# A nanobody against a NifU C-terminal domain

An aspartate at the end of a helix, close to a pair of cysteines, marked the binding site on this target, the NIF system FeS cluster assembly NifU C-terminal domain-containing protein from the Terrabacteria group. All structures and binding effects described here were inferred by computation, and none was observed in an experiment.

Target sequence: MKDKEIEKKINEVLDKIRPYLENDGGSVKFNRYENGVVYVTLVGACAGCPLASSTLEDGIETALVNEIPEVIKVINEN

Starting nanobody: QVQLVESGGGLVQAGGSLRLSCAASGSLSRFILTGWYRQAPGKQRELVAAIFGEDYITYADSVKGRFTLSRDNAKNTVYLQMNSLKPEDTAVYYCNVASSREYWGQGTQVTVSS

Folding the sequences together gives this model.
């Protein structure tokens, strides 16, 4: 699968997630895809949410890896 | 903005079972994460199990195959079925929901005796 097609699928998955975050004043931004790694920024993350932010990152990774075979990892770039 | 109330904790012998419940004051379907954490004395709070969106459930390696997370959206309630309990499962268990903010219950004590 070409990188353009992979990035399109990545954004489709992120579009399903983003409304949940936007309801609480946050968002998720796609930065880039390189060699099986998806780079995102979690925008407006709660300053007092150290535990849920890690679980959220793991959830996003699980969703992307399950939906897109080429994806192996997700990194939050703050 | 949402209140979470845990129940179902208690004292149980090793090998036994408990079912934890968490009742929410509002709809659980608005949160991207719904689940349970636990904290043993002198340790950091750790993830036990969480539902991400509608389809993805994650378990800590230490509980896989023994614990089952489920959610009843009609009752705004999430459950943790804990089977084959071990003394190392002893902790305060906290209900959690999150999106860009996180919300916690007050916790319920689970004590597993040998």
């Amino acid at each position: 699968m070409k990188d353009k097609e992979i990035e399109k699928k990545i954004n489709e998955v992120l579009d399903k997630i983003r409304p949940y975050l936007e309801n609480d004043g946050g968002s998720v931004k796609f930065n880039r895809y390189e060699n099986g790694v998806v780079y995102v920024t979690l925008v407006g993350a709660c300053a007092g949410c150290p535990l849920a932010s890690s679980t959220l990152e793991d959830g996003i990774e699980t969703a992307l890896v399950n939906e897109i075979p080429e994806v192996i990892k997700v990194i939050n770039e703050n | 903005q949402v209140q979470l109330v845990e129940s179902g904790g208690g004292l149980v012998q090793a090998g036994g079972s408990l079912r934890l419940s968490c009742a929410a004051s509002g709809s659980l379907s608005r949160f991207i994460l719904t689940g349970w954490y636990r904290q043993a004395p002198g340790k950091q709070r750790e993830l036990v199990a969480a539902i991400f969106g509608e389809d993805y459930i994650t378990y800590a390696d230490s509980v896989k195959g023994r614990f089952t997370l489920s959610r009843d959206n009609a009752k705004n309630t999430v459950y943790l079925q804990m089977n084959s309990l071990k003394p190392e499962d002893t902790a305060v268990y906290y209900c959690n929901v999150a999106s860009s903010r996180e919300y916690w219950g007050q916790g319920t004590q689970v004590t597993v005796s040998s």

Numbering ran sequentially along each chain, without an antibody scheme. The nanobody's CDR3 loop lay beside the target's Asp24, Cys46 and Cys49, CDR1 and CDR2 covered neighboring helices, and the framework met the target's Leu51 and Thr55. Each round made one or two swaps in the nanobody and was compared with the running best, initially the starting design.

## CDR2 and the helix around target Thr62

Round 1 put isoleucine in place of Tyr56, which was predicted to impair binding severely. The tyrosine had rested on the target's Thr62, Ala63 and Asn66 and hydrogen-bonded to Glu67. Isoleucine is shorter and lacks a hydroxyl, but the variant could not be placed reliably, so the cause stayed uncertain.

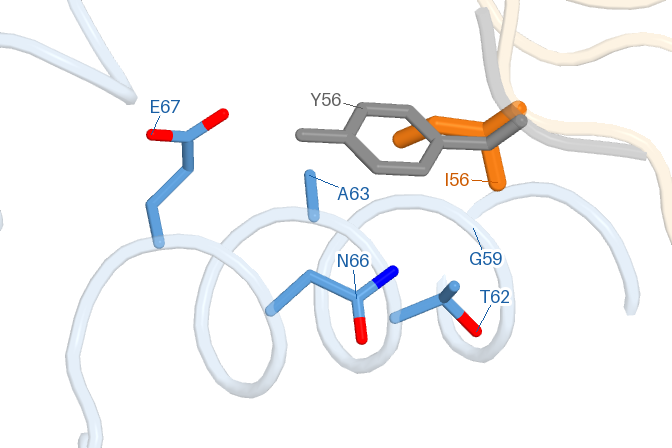
Isoleucine (new side chain, orange) in place of Tyr56 (old, gray), laid onto the earlier pose near target Thr62, Ala63, Asn66 and Glu67 (blue). The close-ups each come from a single predicted structure, whose polar contacts are dashed; only those that persist from model to model count as bonds in the text.

Round 2 combined leucine in place of Thr58 with glycine in place of Ala98, and the calculation favored the pair. The threonine had made no lasting contact, whereas leucine reached the target's Asp58, Gly59 and Thr62, plausibly covering the helix surface that glycine leaves exposed. Position 98 gave up a faint touch on target Ala52, and nearby CDR3 contacts rearranged. The swaps' shares could not be separated, and both entered the running best.

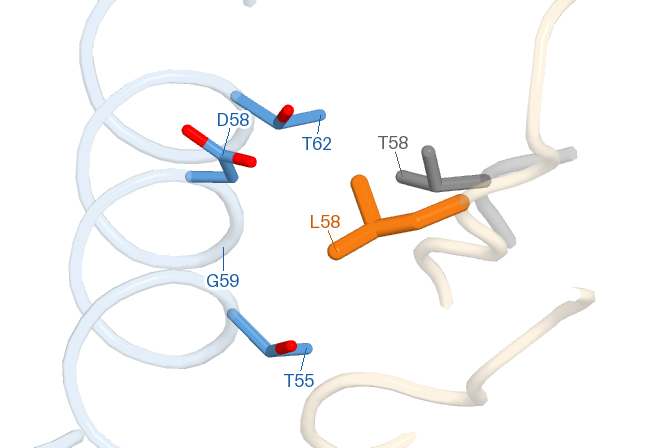
Leucine in place of Thr58, with target Thr55, Asp58, Gly59 and Thr62.

## The loops around the central helix

Leucine in place of Glu102 and lysine in place of Tyr103, in round 3, were disfavored by the calculation. Position 102 kept the target's Cys49 and traded Ala52 for Leu51, while position 103 lost its slight contact with Asp24. The framework's Tyr37 lost a hydrogen bond to Leu51, and its Arg45 stopped packing there. Either swap could have been responsible.

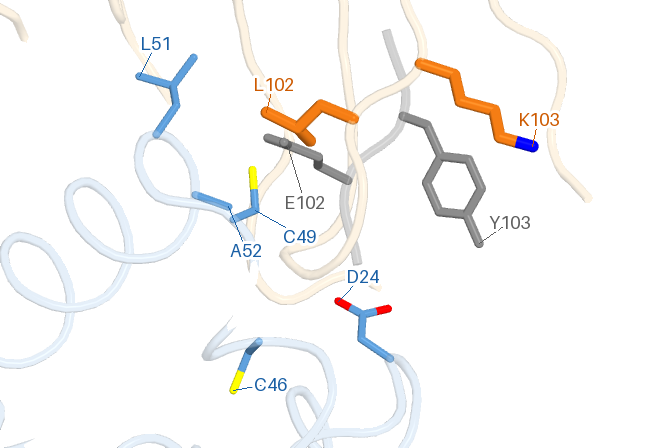
Leucine in place of Glu102 and lysine in place of Tyr103, with target Asp24, Cys49, Leu51 and Ala52.

In round 4, tyrosine in place of Ser29 with proline in place of Leu33 was strongly disfavored. The serine had only grazed the target's Tyr20, but the leucine had covered Thr55 and Leu56. No dependable pose emerged. Proline, which restricts the backbone and removes its amide hydrogen, may have distorted CDR1.

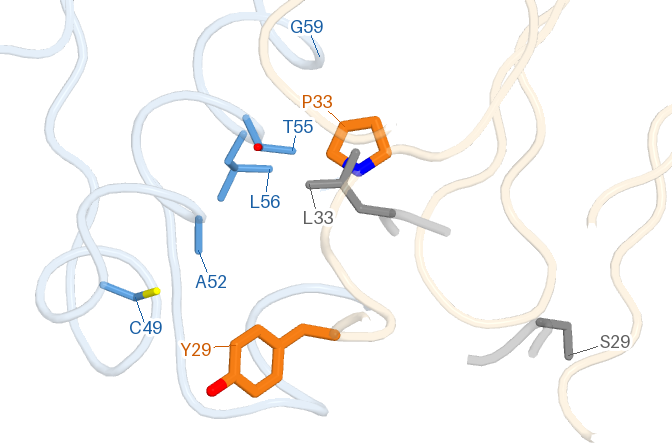
Proline in place of Leu33 and tyrosine in place of Ser29, with target Ala52, Thr55 and Leu56.

Round 5 introduced threonine in place of Phe52 and leucine in place of Arg101, with a large predicted impairment of binding. The phenyl ring had spanned the target's Ile17, Gly59 and Ile60, and the arginine had lain against Asp24. The new complex was too uncertain to interpret, although a small polar threonine would be expected to cover that nonpolar patch poorly.

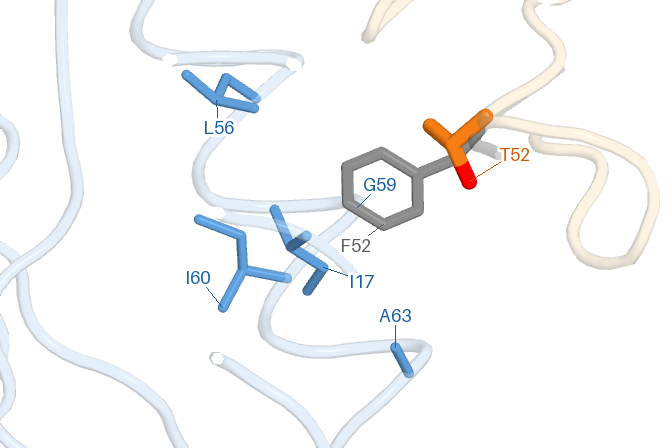
Threonine in place of Phe52, laid onto the earlier pose with target Ile17, Leu56, Gly59 and Ile60.

The swaps of round 6, proline in place of Ser99 and glycine in place of Ser100, were heavily disfavored. Ser99 had packed against the target's Tyr20, Leu21 and Asp24, and Ser100 had hydrogen-bonded to the backbone of Leu21, Gly26 and Cys46. Afterward the nanobody sat differently, with proline on target Leu56 and glycine just brushing Ala52. Losing the hydroxyls and altering the loop's flexibility probably undid this polar anchor.

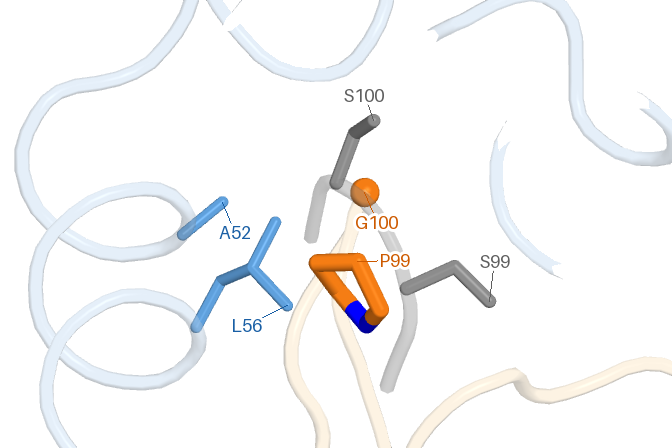
Proline in place of Ser99 and glycine in place of Ser100 near target Ala52 and Leu56, with the old binder laid onto the new pose.

## CDR2 and the surface around target Gly59

Round 7 paired tyrosine in place of Phe31 with isoleucine in place of Tyr56, and was predicted to improve binding. Tyr31 lightly touched the target's Asp24 as well as Tyr20. Ile56 kept Thr62 and Ala63 but gave up Asn66 and Glu67, so the contacts offered no clear explanation. Both swaps were carried forward. The isoleucine disfavored in round 1 now had Tyr31, Leu58 and Gly98 for company, which suggested that its effect depended on context.

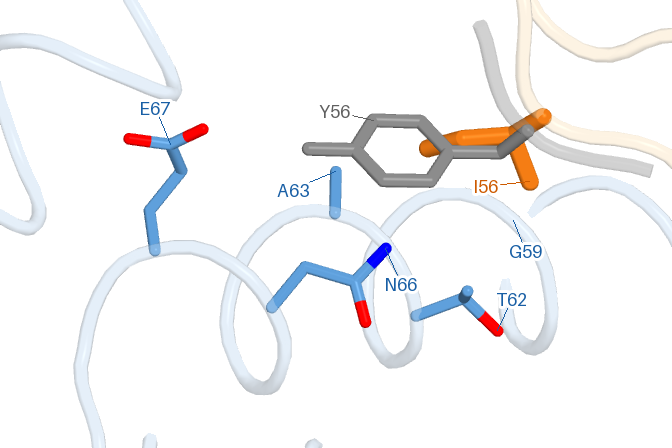
Isoleucine in place of Tyr56, with target Thr62, Ala63, Asn66 and Glu67.

Round 8 tested tyrosine in place of Leu58, and the calculation strongly disfavored it. Leucine had fitted against the target's Asp58 and Gly59, while tyrosine lay on Thr62 in a displaced pose. The nanobody's Arg30 gained a salt bridge to Asp24, but its Leu33 left target Leu56 and its Tyr37 lost packing on Leu51 and a hydrogen bond to Thr55. The ring was probably too bulky for the original arrangement.

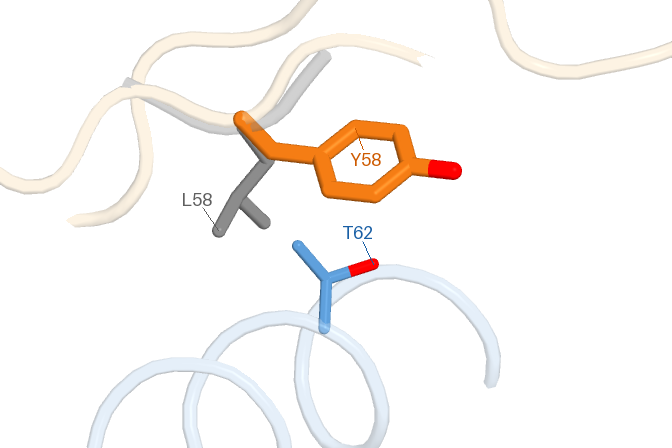
Tyrosine in place of Leu58 near target Thr62, with the old binder laid onto the new pose.

Isoleucine in place of Phe52 and asparagine in place of Ser99 made up round 9, and predicted binding was sharply impaired. Isoleucine retained the target's Leu56 and Gly59 but missed Ile17 and Ile60, which the ring had reached. Asparagine packed against Asp24 without the serine's hydrogen bonds to it. Either loss could have mattered.

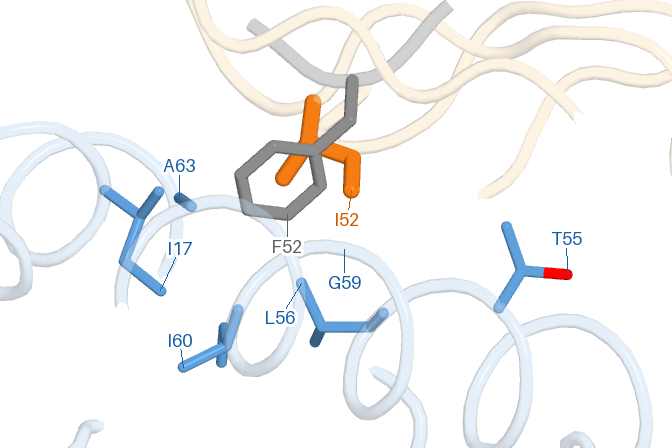
Isoleucine in place of Phe52, with target Ile17, Leu56, Gly59 and Ile60.

## Target Leu51 and the Tyr20 helix

Round 10 made a single swap, leucine in place of Glu102, which was favored by the calculation. Glutamate had lain on the target's Cys49 and Ala52, whereas leucine packed against Leu51 and Ala52. A hydrocarbon side chain probably suited this nonpolar spot better than a charge, and Leu102 joined the running best. The result cast suspicion on the lysine of round 3, though the background had also changed.

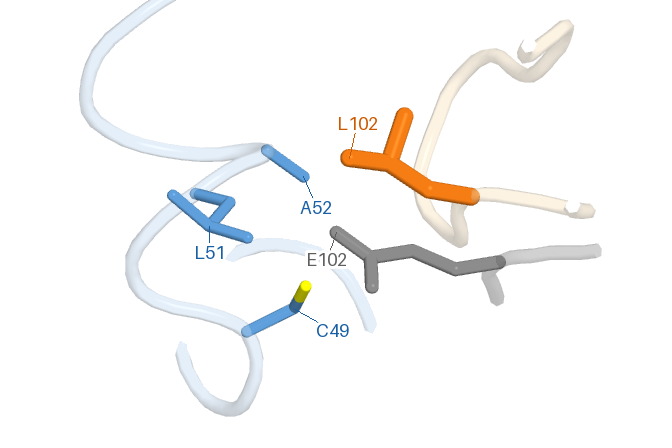
Leucine in place of Glu102, with target Cys49, Leu51 and Ala52.

In round 11, methionine in place of Arg30 and valine in place of Tyr31 were predicted to impair binding. Both old residues had only skimmed the target's Tyr20. Valine did likewise, while methionine settled on Pro19 and Tyr20. The added packing brought no net benefit, perhaps because the nanobody's Tyr103 lost a hydrogen bond to Asp24.

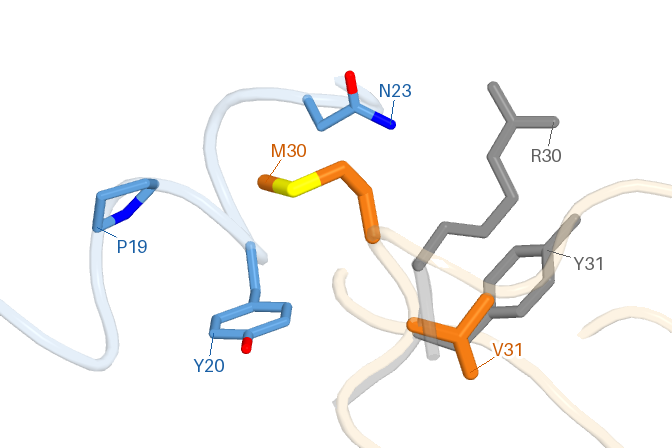
Methionine in place of Arg30 and valine in place of Tyr31, with target Pro19, Tyr20 and Asn23.

Asparagine in place of Ser99, alone in round 12, left predicted binding essentially unchanged. It gave up the serine's packing on target Leu21 and backbone hydrogen bond to Asp24, but still lay against Tyr20 and Asp24 and bonded to Tyr20's backbone. Serine stayed. This tolerance pointed to the loss of Phe52 as the likelier problem in round 9.

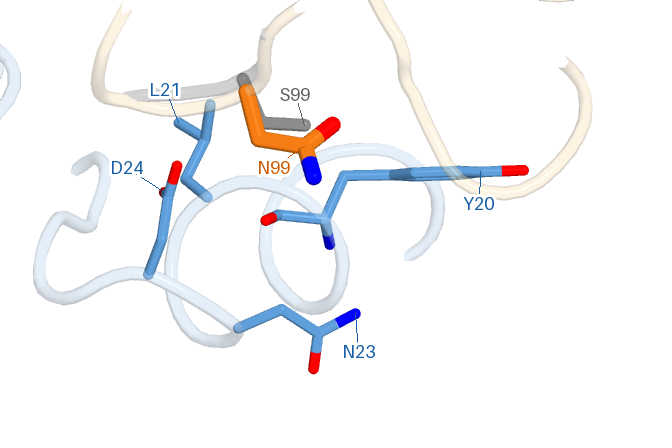
Asparagine in place of Ser99, with target Tyr20, Leu21 and Asp24.

## Between target Ile17, Leu56 and Asp24

Round 13 brought alanine in place of Ser29 and tryptophan in place of Phe52, a combination the calculation disfavored by a wide margin. Position 29 remained in slight contact with the target's Tyr20. Tryptophan kept Ile17, Gly59 and Ile60 but exchanged Leu56 for Ala63. The larger ring may have fitted less well, although so modest a change in contacts hardly explained the size of the effect.

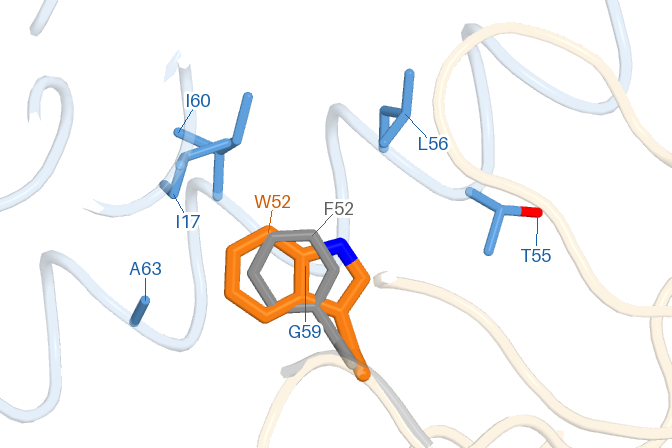
Tryptophan in place of Phe52, with target Ile17, Leu56, Gly59, Ile60 and Ala63.

With threonine in place of Leu33 and arginine in place of Ser99, round 14 was neither favored nor disfavored. Threonine lost the target's Leu56 and scarcely reached Thr55, while arginine formed a salt bridge with Asp24. A gain may have offset a loss, or both may have been minor. Neither swap was kept.

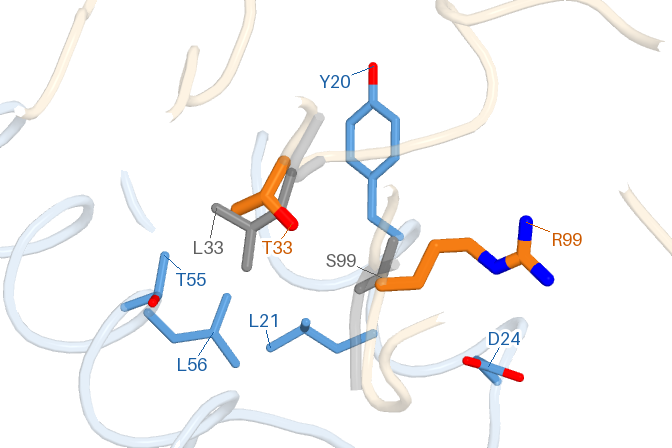
Threonine in place of Leu33 and arginine in place of Ser99, with target Tyr20, Asp24, Thr55 and Leu56.

Round 15 placed isoleucine in place of Leu33 and lysine in place of Ser100, and was predicted to impair binding greatly. Isoleucine preserved the packing on target Thr55 and Leu56. Lysine lost the serine's hydrogen bonds to Leu21, Gly26 and Asp24 and made only glancing contacts, extending toward Leu42 and Val43. It was the likelier cause, being long and charged where a small hydroxyl had fitted against the target's backbone.

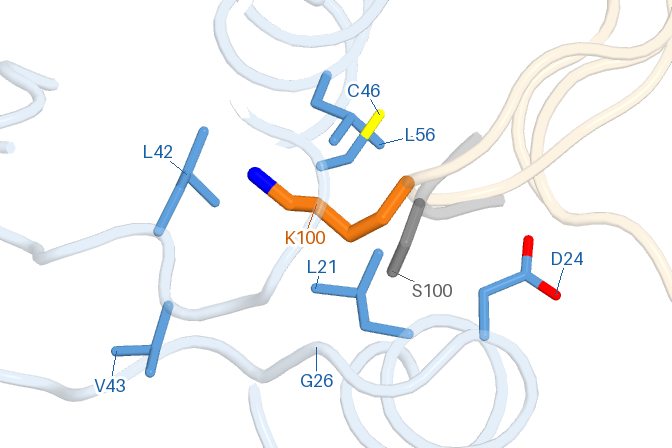
Lysine in place of Ser100, with target Leu21, Asp24, Gly26, Leu42, Val43 and Cys46.

The calculation strongly disfavored round 16's phenylalanine in place of Ile32 and glycine in place of Leu33. Phenylalanine held the target's Ile17 but lost Tyr20, and glycine left Thr55 and Leu56 without a partner at position 33. The nanobody moved, and its Phe52 came away from target Leu56 and Ile60. Adding bulk beside a new gap may have disturbed the seating of both loops.

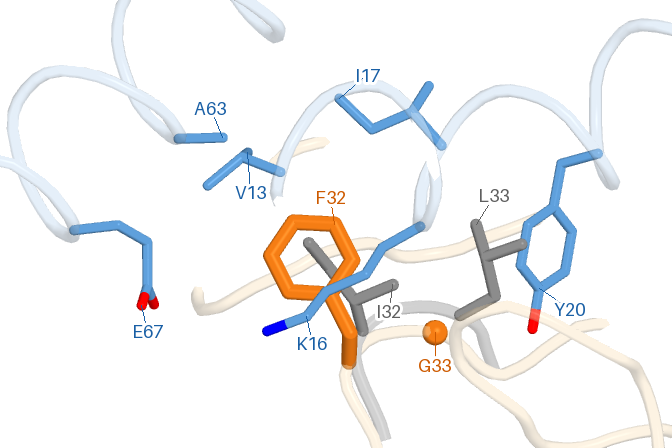
Phenylalanine in place of Ile32 and glycine in place of Leu33 near target Ile17 and Tyr20, with the old binder laid onto the new pose.

## Around target Tyr20 and Asp24

Lysine in place of Arg30, in round 17, made no appreciable difference to predicted binding. Both side chains were positively charged and only grazed the target's Tyr20, as suited a conservative swap at the rim. Arginine was retained.

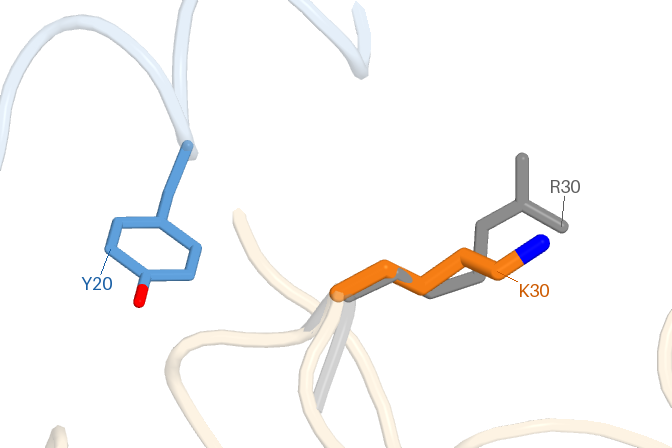
Lysine in place of Arg30, with target Tyr20.

Round 18 tried valine in place of Ser99, which the calculation disfavored. Valine kept the backbone hydrogen bond to the target's Asp24 but packed toward Cys46 and Leu56 instead of Tyr20 and Leu21. The neighboring Ser100 lost its hydrogen bonds to target Leu21 and Gly26. Since the larger asparagine and arginine had been tolerated, branching or nonpolar character seemed more at fault than size.

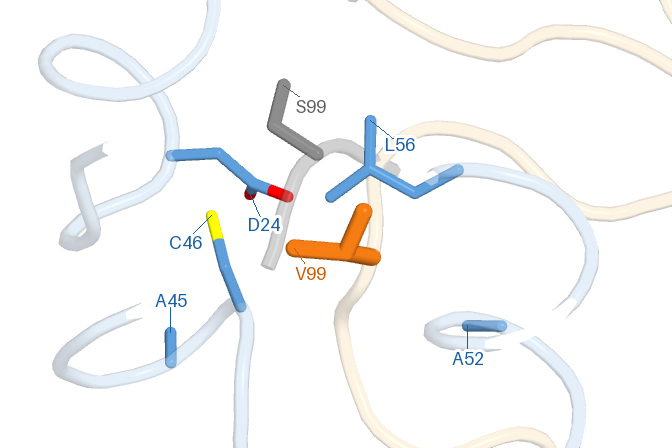
Valine in place of Ser99 near target Asp24, Cys46 and Leu56, with the old binder laid onto the new pose.

## The whole interface

The best design overall came from round 10 and carried Tyr31, Ile56, Leu58, Gly98 and Leu102. It had a confidently modelled interface and was predicted to bind far better than the start.

Final nanobody: QVQLVESGGGLVQAGGSLRLSCAASGSLSRYILTGWYRQAPGKQRELVAAIFGEDIILYADSVKGRFTLSRDNAKNTVYLQMNSLKPEDTAVYYCNVGSSRLYWGQGTQVTVSS

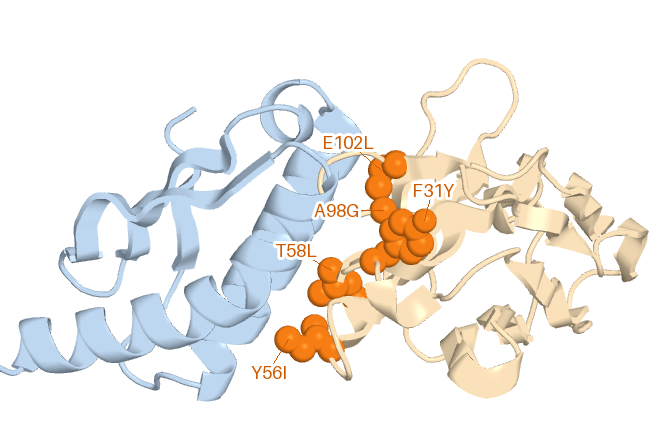
The final complex, with the target pale blue, the nanobody pale orange and side chains that differ from the start as orange spheres.

The predictions favored a polar anchor at the target's Asp24, flanked by well-fitted nonpolar side chains. In the nanobody, this meant serine at position 100 to bond with the target's backbone, a polar residue at 99, and Arg101 and Tyr103 adding hydrogen bonds to Asp24. On the nonpolar side, it meant Phe52 over the target's Ile17, Leu56, Gly59 and Ile60, supported by the nanobody's Ile32 and Leu33, with leucine at 58 against target Gly59. Leucine at 102 joined the framework's Tyr37, Arg45 and Trp104 around target Leu51. Isoleucine at 56 was favored only in combination.

The calculation argued most directly against tyrosine at nanobody position 58, valine at 99 and glutamate at 102. On the weaker evidence of paired swaps, it also discouraged smaller or larger replacements for Phe52, glycine or lysine at 100, and proline or glycine at 33.